Our target is the carnitine operon protein CaiE from Peptoniphilus ivorii, or possibly one domain of it. The site combines loops, strands and a helical stretch near the end of the chain, and our binder is a nanobody.

The target sequence: MKQYSESITIKGDAKIDESAVLDEHVTIDATEGAVFIEGGAHIEKGTEILGAAGATTKIGAYAHIGEHARIRGSQIGAYATVKDEVMTGHEVYVGDYSIVEAKTVLNDTAKVPSRAVASGSPFSIVRGLTQEELDEADGRRC

The starting nanobody: QVQLVESGGGLVQPGRSLRLSCAASGYTISDDDMAWYRQAPGKQRELVASIDDGGNIYYADSVKGRFTISRDNGKNTVYLQMNSLKPEDTAVYYCNVPQGDYWGQGTQVTVSS

In silico complex, binder last:
């Protein structure tokens, strides 16, 4: 299998860097708005990356998006980790390096500052990343 | 042109206080999220405090109870009141607007006897 499984759905004119890794059953849908997936990003099984009118959907370089997440009309920073089953509203911003814990719901216009850990529904910032976590994220290559 | 300018740093003795300011120009930060970070020599930049558009506040454990983040939207300015300063607070302090990823140039805080 090259870069994309036959189970992957890509609609519209999404801009996907060739080094991004898309796992099976991922949906990328740019029909309603721009979608950018930057180099080294990894999108895990069953996740939906959806464009929205009036917004840019972007997955930053080396960001890791867990399984069955739904990201729409929102921007995920470089080296960020969005864990399984996270859902965004529209116009959400997740800063570089940040971690969004599994099943977190990021309501419309939520902003997670860089280097922060967010969790819950409703979400809160529960801590900053440790130096070890920051170094580990910087080490993402392939 | 968006600019964030930090001020209020300096050299102080342990136990003293400083108040940092972050003034924005070319951008109205009213009701936006704001954060303070710091970077000690040899370490990566780390989150110190944040305040969101609803007024919810986060503090790192190392500063909780000693530092207070606040803002004055009328002055387009965010503050970090730093009390009971310790040598381990020595760092360059940066303010940040998460959306748009705007950073200031930083202000040095040195806590030493």
């Amino acid at each position: 299998m090259k870069q994309y499984s036959e189970s992957i759905t890509i609609k519209g004119d999404a801009k996907i860097d060739e080094s991004a890794v898309l796992d099976e059953h991922v949906t990328i849908d740019a029909t309603e708005g721009a979608v950018f997936i930057e180099g080294g990003a990894h999108i895990e099984k069953g996740t939906e990356i959806l464009g929205a009118a009036g917004a840019t959907t972007k997955i930053g370089a080396y960001a890791h998006i867990g399984e069955h997440a739904r990201i729409r009309g929102s921007q995920i920073g470089a080296y960020a980790t969005v864990k399984d089953e996270v859902m965004t509203g529209h116009e959400v911003y997740v800063g570089d390096y940040s971690i969004v814990e599994a099943k977190t719901v990021l309501n419309d216009t939520a902003k997670v500052p860089s280097r922060a850990v967010a969790s819950g529904s409703p979400f809160s910032i529960v801590r900053g990343l440790t130096q070890e976590e920051l170094d580990e994220a910087d080490g993402r290559r392939c | 042109q968006v600019q964030l300018v930090e001020s209020g740093g300096g050299l102080v003795q342990p136990g003293r206080s400083l108040r940092l300011s972050c003034a924005a120009s070319g951008y109205t930060i009213s009701d936006d999220d704001m954060a303070w970070y710091r970077q000690a020599p040899g370490k990566q930049r780390e989150l110190v405090a944040s305040i969101d558009d609803g007024g919810n506040i986060y503090y790192a454990d190392s500063v909780k109870g000693r530092f207070t983040i606040s803002r004055d939207n009328g002055k387009n300015t965010v503050y970090l009141q730093m009390n009971s300063l310790k040598p381990e607070d020595t760092a360059v302090y940066y303010c940040n607007v998460p959306q748009g990823d705007y950073w200031g140039q930083g202000t040095q805080v040195t806590v030493s006897s």

Numbering runs sequentially along each chain and follows no antibody scheme. All the structures and binding effects here come from prediction, and none from measurement.

At the start, the nanobody's CDR1 and CDR3 gather around target K111, with CDR3 also reaching Y93 and P113. CDR2 meets target I125, R127 and G128. The framework lies against target S114 to A116 and the helix bearing Q131. Each variant is made from the best design so far, the working design, and compared with it.

## Variant 1: G100R and D101N

We begin in CDR3 with G100R and D101N, and predicted binding is greatly reduced. Binder G100 only grazes target Y93, while D101 sits near the like charge of target D96. Removing that repulsion sounds helpful, yet the variant cannot be placed reliably. Either substitution could be responsible.

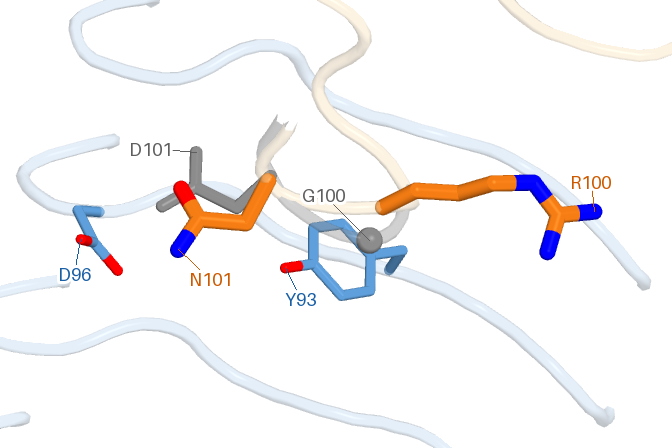
G100R and D101N overlaid on the earlier pose, with old side chains gray, new ones orange, and target Y93 and D96 blue. Here and below, any dashes link polar atoms that lie close in one sampled model; the discussion ignores those that don't recur across predictions.

## Variant 2: Q99W

Q99W, also in CDR3, is predicted to boost binding. Glutamine rests against target K111 alone, whereas tryptophan also reaches Y93, probably thanks to its broad ring. Elsewhere, binder E46 gains a hydrogen bond to target Q131, and binder L47 meets target G128. We carry W99 forward.

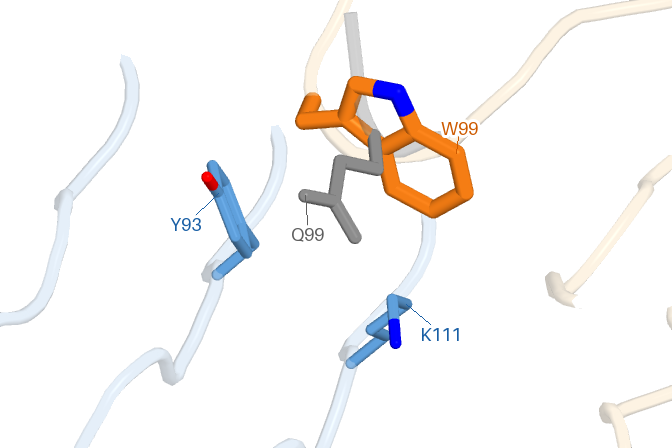
Q99W beside target Y93 and K111.

## Variant 3: Y58Q and W99Y

With Y58Q in CDR2 and W99Y, the modelled interaction gets much weaker. Binder Y58 lies against target I125 and R127 and hydrogen-bonds to the G128 backbone. Losing that ring may be why no dependable pose emerges, though the smaller ring at 99 could contribute.

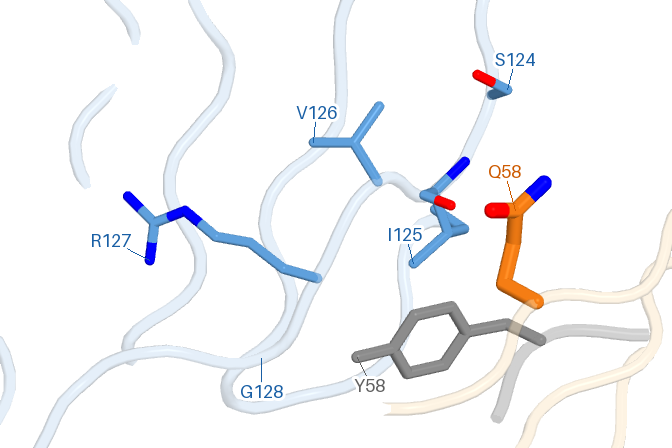
Y58Q beside target I125, R127 and G128.

## Variant 4: A35L and S50F

A35L in CDR1 and S50F in CDR2 are together computed to be strongly unfavorable. Both original residues skim target P113, and S50 also skims target I125. The variant has no convincing placement, suggesting too little room for one or both larger side chains.

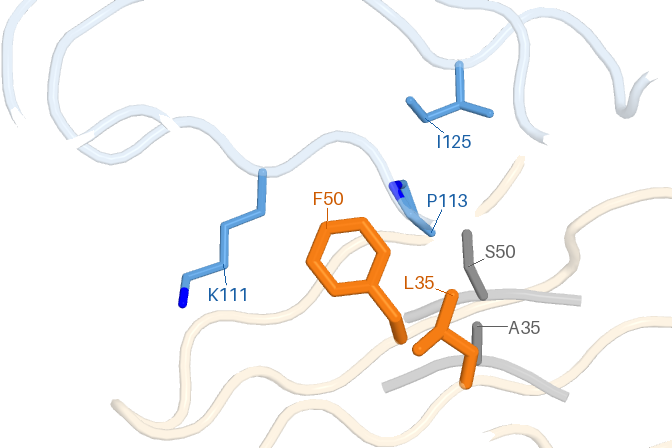
A35L and S50F near target K111, P113 and I125.

## Variant 5: S50T and V97Q

Pairing S50T with V97Q in CDR3 leaves predicted binding essentially unchanged. Threonine settles more fully against target P113 and I125, and binder P98 gains a backbone hydrogen bond with target S114. Position 97 makes no lasting contact either way. Extra contacts need not bring an advantage, and we keep neither substitution.

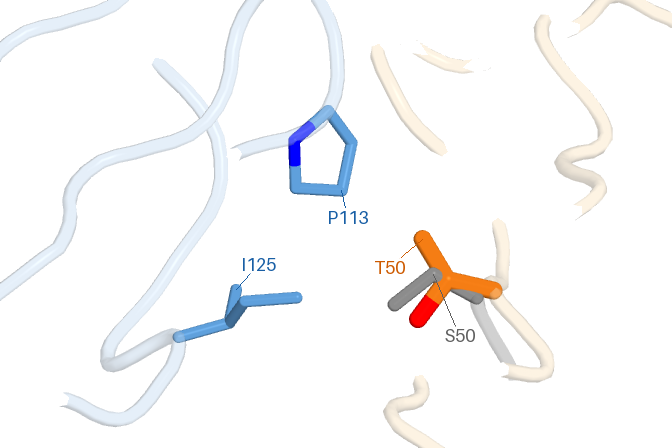
S50T beside target P113 and I125.

## Variant 6: D33T and S50R

D33T in CDR1, together with S50R, is predicted to be very damaging. Binder D33 has only a glancing contact with target K111 to lose. Arginine, long and charged, seems ill suited to the target's nonpolar P113 and I125, but without a reliable pose that remains an inference.

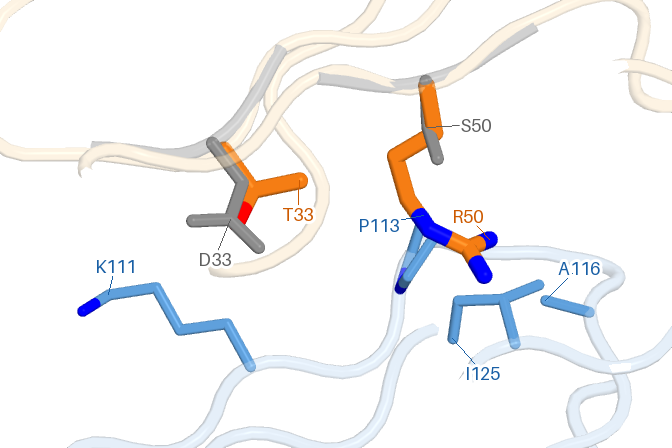
D33T and S50R overlaid on the earlier pose, near target K111, P113 and I125.

## Variant 7: D32Y and P98Y

Two tyrosines, D32Y in CDR1 and P98Y in CDR3, are predicted to be tolerated, with no clear gain. Position 32 gives up its salt bridge to target K111. Y98 keeps proline's contacts with target K111 and P113, adds V112, and forms a backbone hydrogen bond with S114. Loss and gain may cancel, or both may be small. The working design stays.

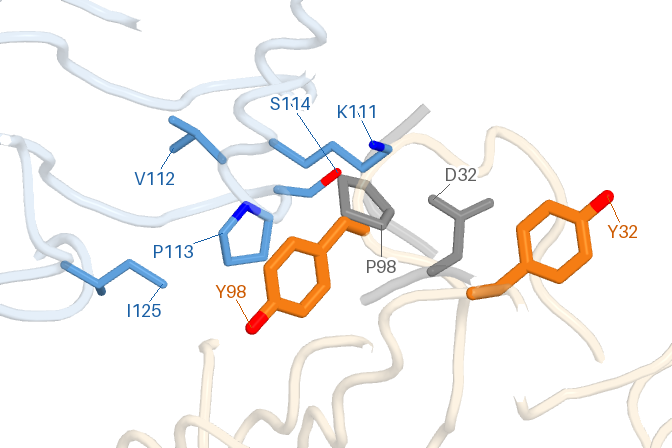
D32Y and P98Y near target K111, V112, P113 and S114.

## Variant 8: S50L and P98Y

When P98Y comes with S50L, predicted binding is sharply reduced. The new contacts cannot be trusted, but Y98 is accommodated in the previous variant, so suspicion falls on leucine crowding target P113 and I125.

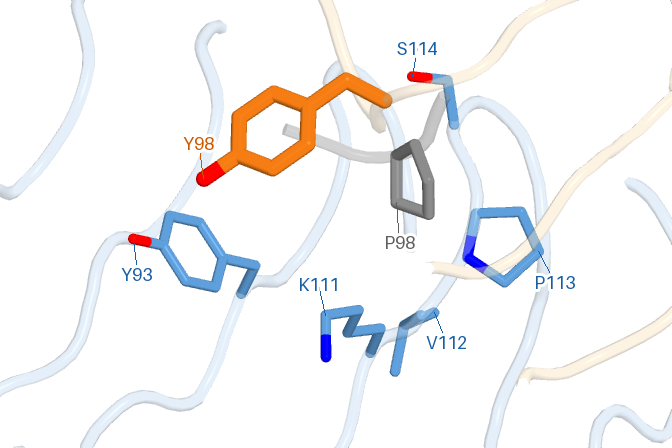
P98Y overlaid on the earlier pose, near target Y93, K111 and P113.

## Variant 9: W99D

W99D is computed to be unfavorable. Aspartate still touches target K111, but forms no salt bridge and loses target Y93. The framework contacts that arrived with tryptophan also disappear. Side-chain surface appears more useful here than an opposite charge.

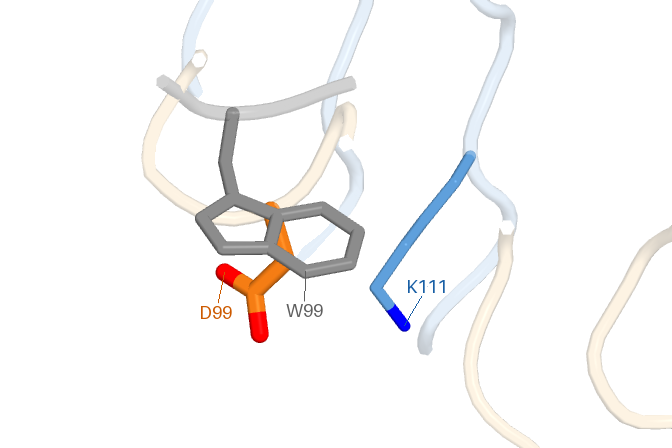
W99D beside target K111, with the old binder overlaid on the new pose.

## Variant 10: Y58G and P98L

Y58G with P98L is predicted to diminish binding severely. Glycine removes the ring lying on target I125 and R127, while leucine replaces a rigid proline beside target K111 and P113. Either could explain why the nanobody finds no well-defined position.

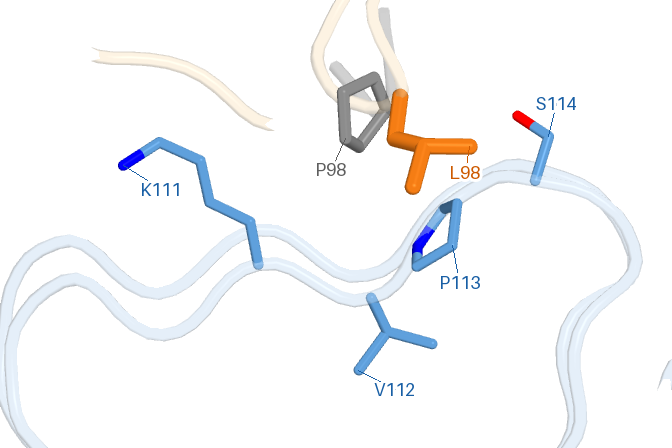
P98L overlaid on the earlier pose, near target K111 and P113.

## Variant 11: P98F

P98F alone makes the modelled interaction far weaker, leaving no reliable pose. Proline may help shape CDR3 against target K111 and P113. Yet the very similar tyrosine is accommodated alongside D32Y, and the contacts do not explain the difference.

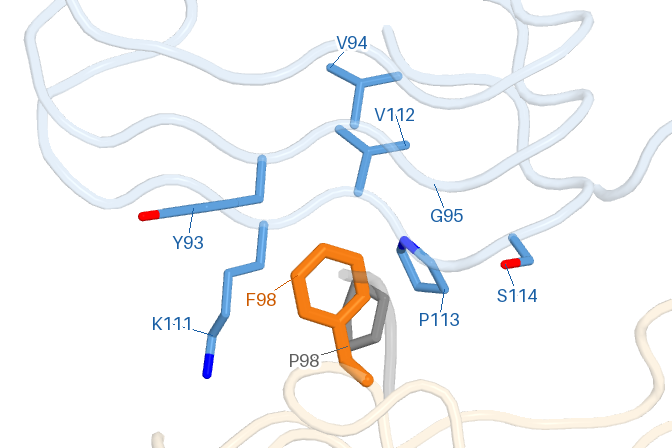
P98F near target Y93, K111 and P113.

## Variant 12: D32E

After D32E, predicted binding is about the same. The longer glutamate preserves the salt bridge to target K111, though it no longer nestles against that lysine. We retain aspartate.

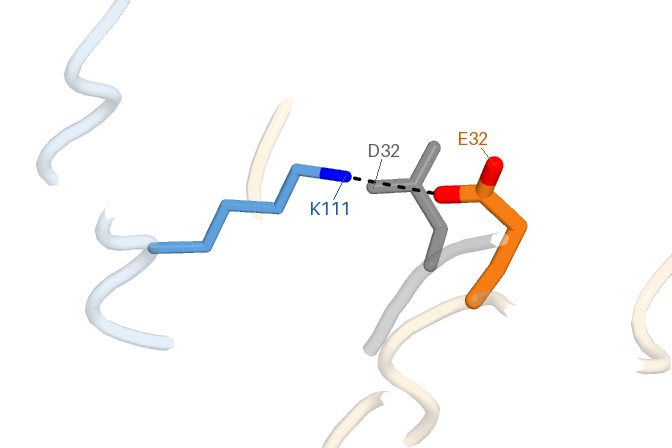
D32E beside target K111.

## Variant 13: S50E

S50E is predicted to be highly damaging. This time position 50 alone is enough to unsettle the pose. A larger, charged side chain probably fits poorly where serine just brushes target P113 and I125.

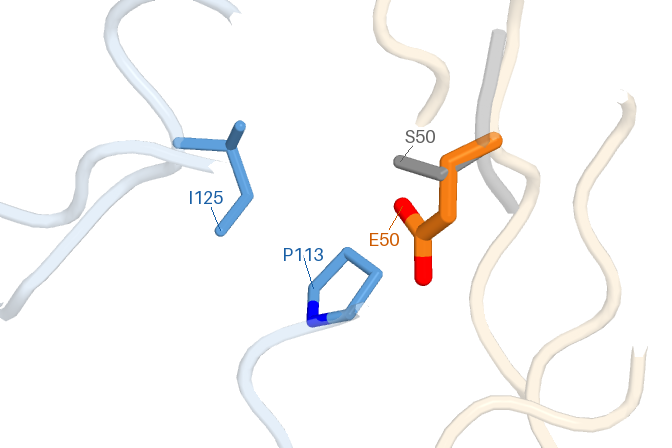
S50E beside target P113 and I125.

## Variant 14: D32T

D32T leaves predicted binding effectively unchanged. Threonine loses the salt bridge and only grazes target K111, suggesting that this charge pair contributes little overall. The working design keeps D32.

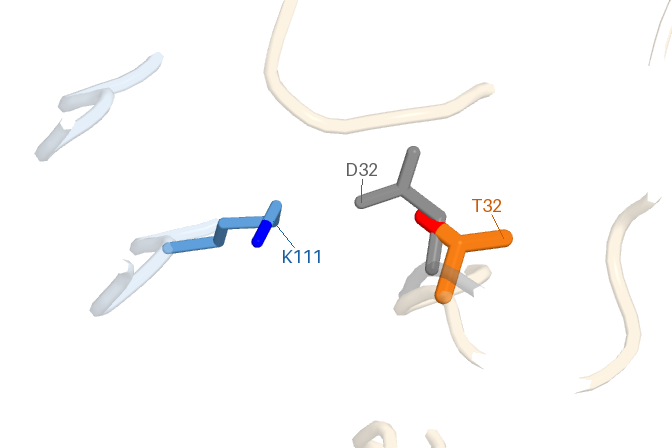
D32T beside target K111.

## Variant 15: D32S and Y58R

Combining D32S with Y58R is computed to be very unfavorable, and the placement becomes uncertain. Since position 32 accepts several other residues, Y58R is the likelier cause. It removes the aromatic ring and would bring positive charge near target R127.

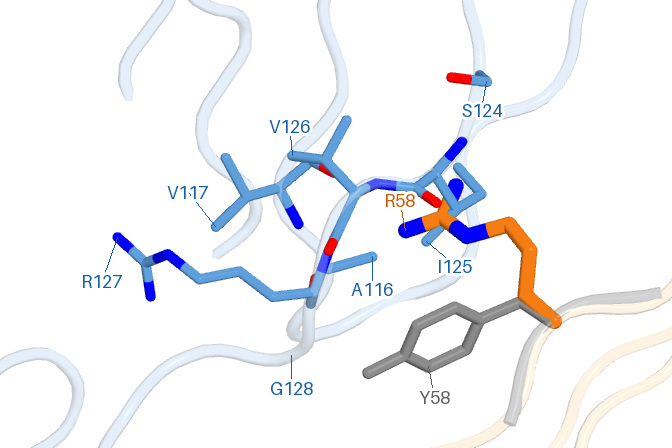
Y58R overlaid on the earlier pose, near target I125, R127 and G128.

## Variant 16: D33Y and G100N

With D33Y and G100N, predicted binding is improved. Where aspartate hardly reaches target K111, tyrosine lies against both K111 and P113. Position 100 has no persistent contact before or after, so the ring is the plausible contributor, though it is not tested alone. Binder D32 loses its salt bridge, and P98 its contact with target P113. Both substitutions join the working design.

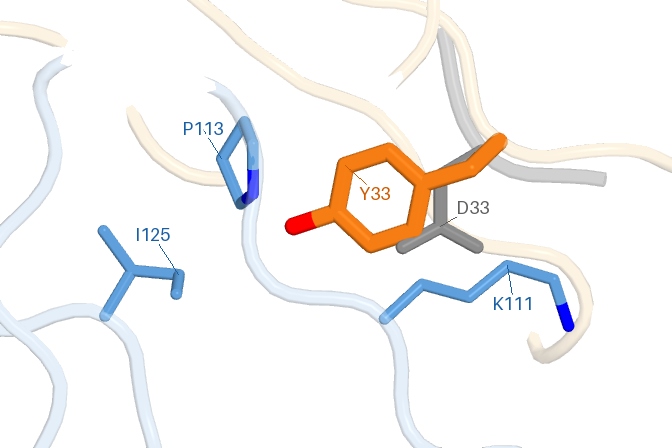
D33Y near target K111, P113 and I125.

## Variant 17: D52N and W99F

D52N in CDR2, together with W99F, is predicted to be advantageous. Phenylalanine holds on to target Y93 and K111 and adds Q75. Binder D32 recovers its salt bridge, and Y33 reaches target V112. The smaller ring may fit better, but removing a charge at 52 could also matter, even without steady contact there. We keep both.

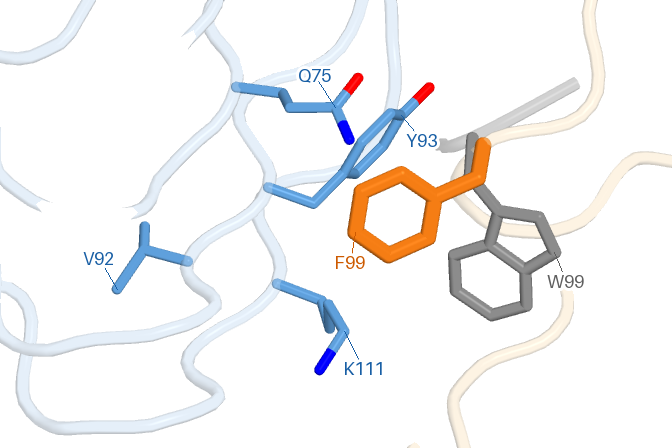
W99F among target Q75, Y93 and K111.

## Variant 18: Y33M and F99M

Y33M and F99M leave the modelled interaction about as strong as before. M33 retains target K111 and P113 but loses Y93 and V112, while M99 trades target K111 for G77. Binder D31 gains a backbone hydrogen bond to target K111, and P98 loses target Y93. Flexible nonpolar chains can apparently stand in for these rings, but neither is carried forward.

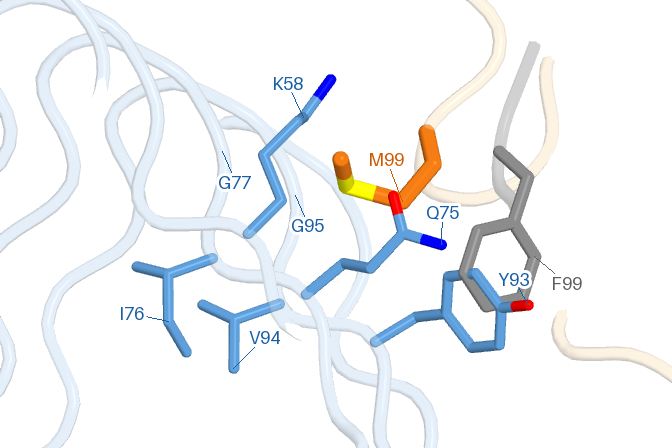
F99M near target Q75, G77 and Y93.

## The resulting design

The best design is variant 17, carrying D33Y, D52N, Q99F and G100N relative to the start. Its predicted binding is greatly improved, and its interface is modelled with confidence.

Its sequence: QVQLVESGGGLVQPGRSLRLSCAASGYTISDDYMAWYRQAPGKQRELVASINDGGNIYYADSVKGRFTISRDNGKNTVYLQMNSLKPEDTAVYYCNVPFNDYWGQGTQVTVSS

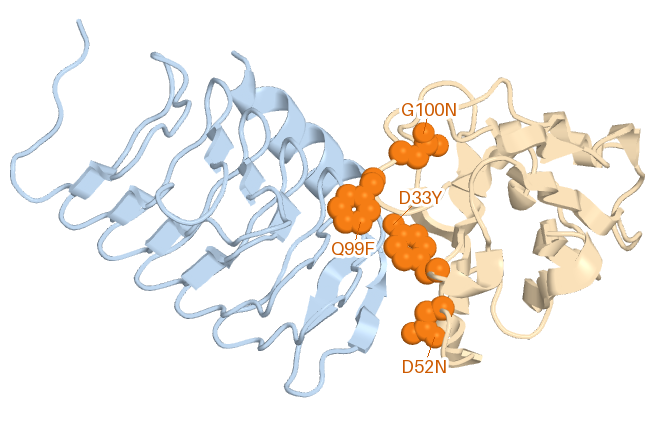
The final complex, with the target pale blue, the binder pale orange, and side chains that differ from the start as orange spheres.

So what does this target want? The predictions favor large, uncharged side chains at binder positions 33 and 99, covering the patch around target Y93, K111 and P113. Tyrosine with phenylalanine serves well, two methionines do comparably, and aspartate at 99 does worse. Position 32 is permissive, and its salt bridge appears optional.

They also favor keeping Y58 against target I125 and R127, although every replacement there comes with a second substitution. Binder Y37 and K43 to L47 supply framework packing and hydrogen bonds, but remain untested.

Position 50 is best kept small, as serine or threonine, avoiding bulk or charge beside target P113 and I125. At 98, the predictions make proline the safest choice, with tyrosine tolerated in only one pairing.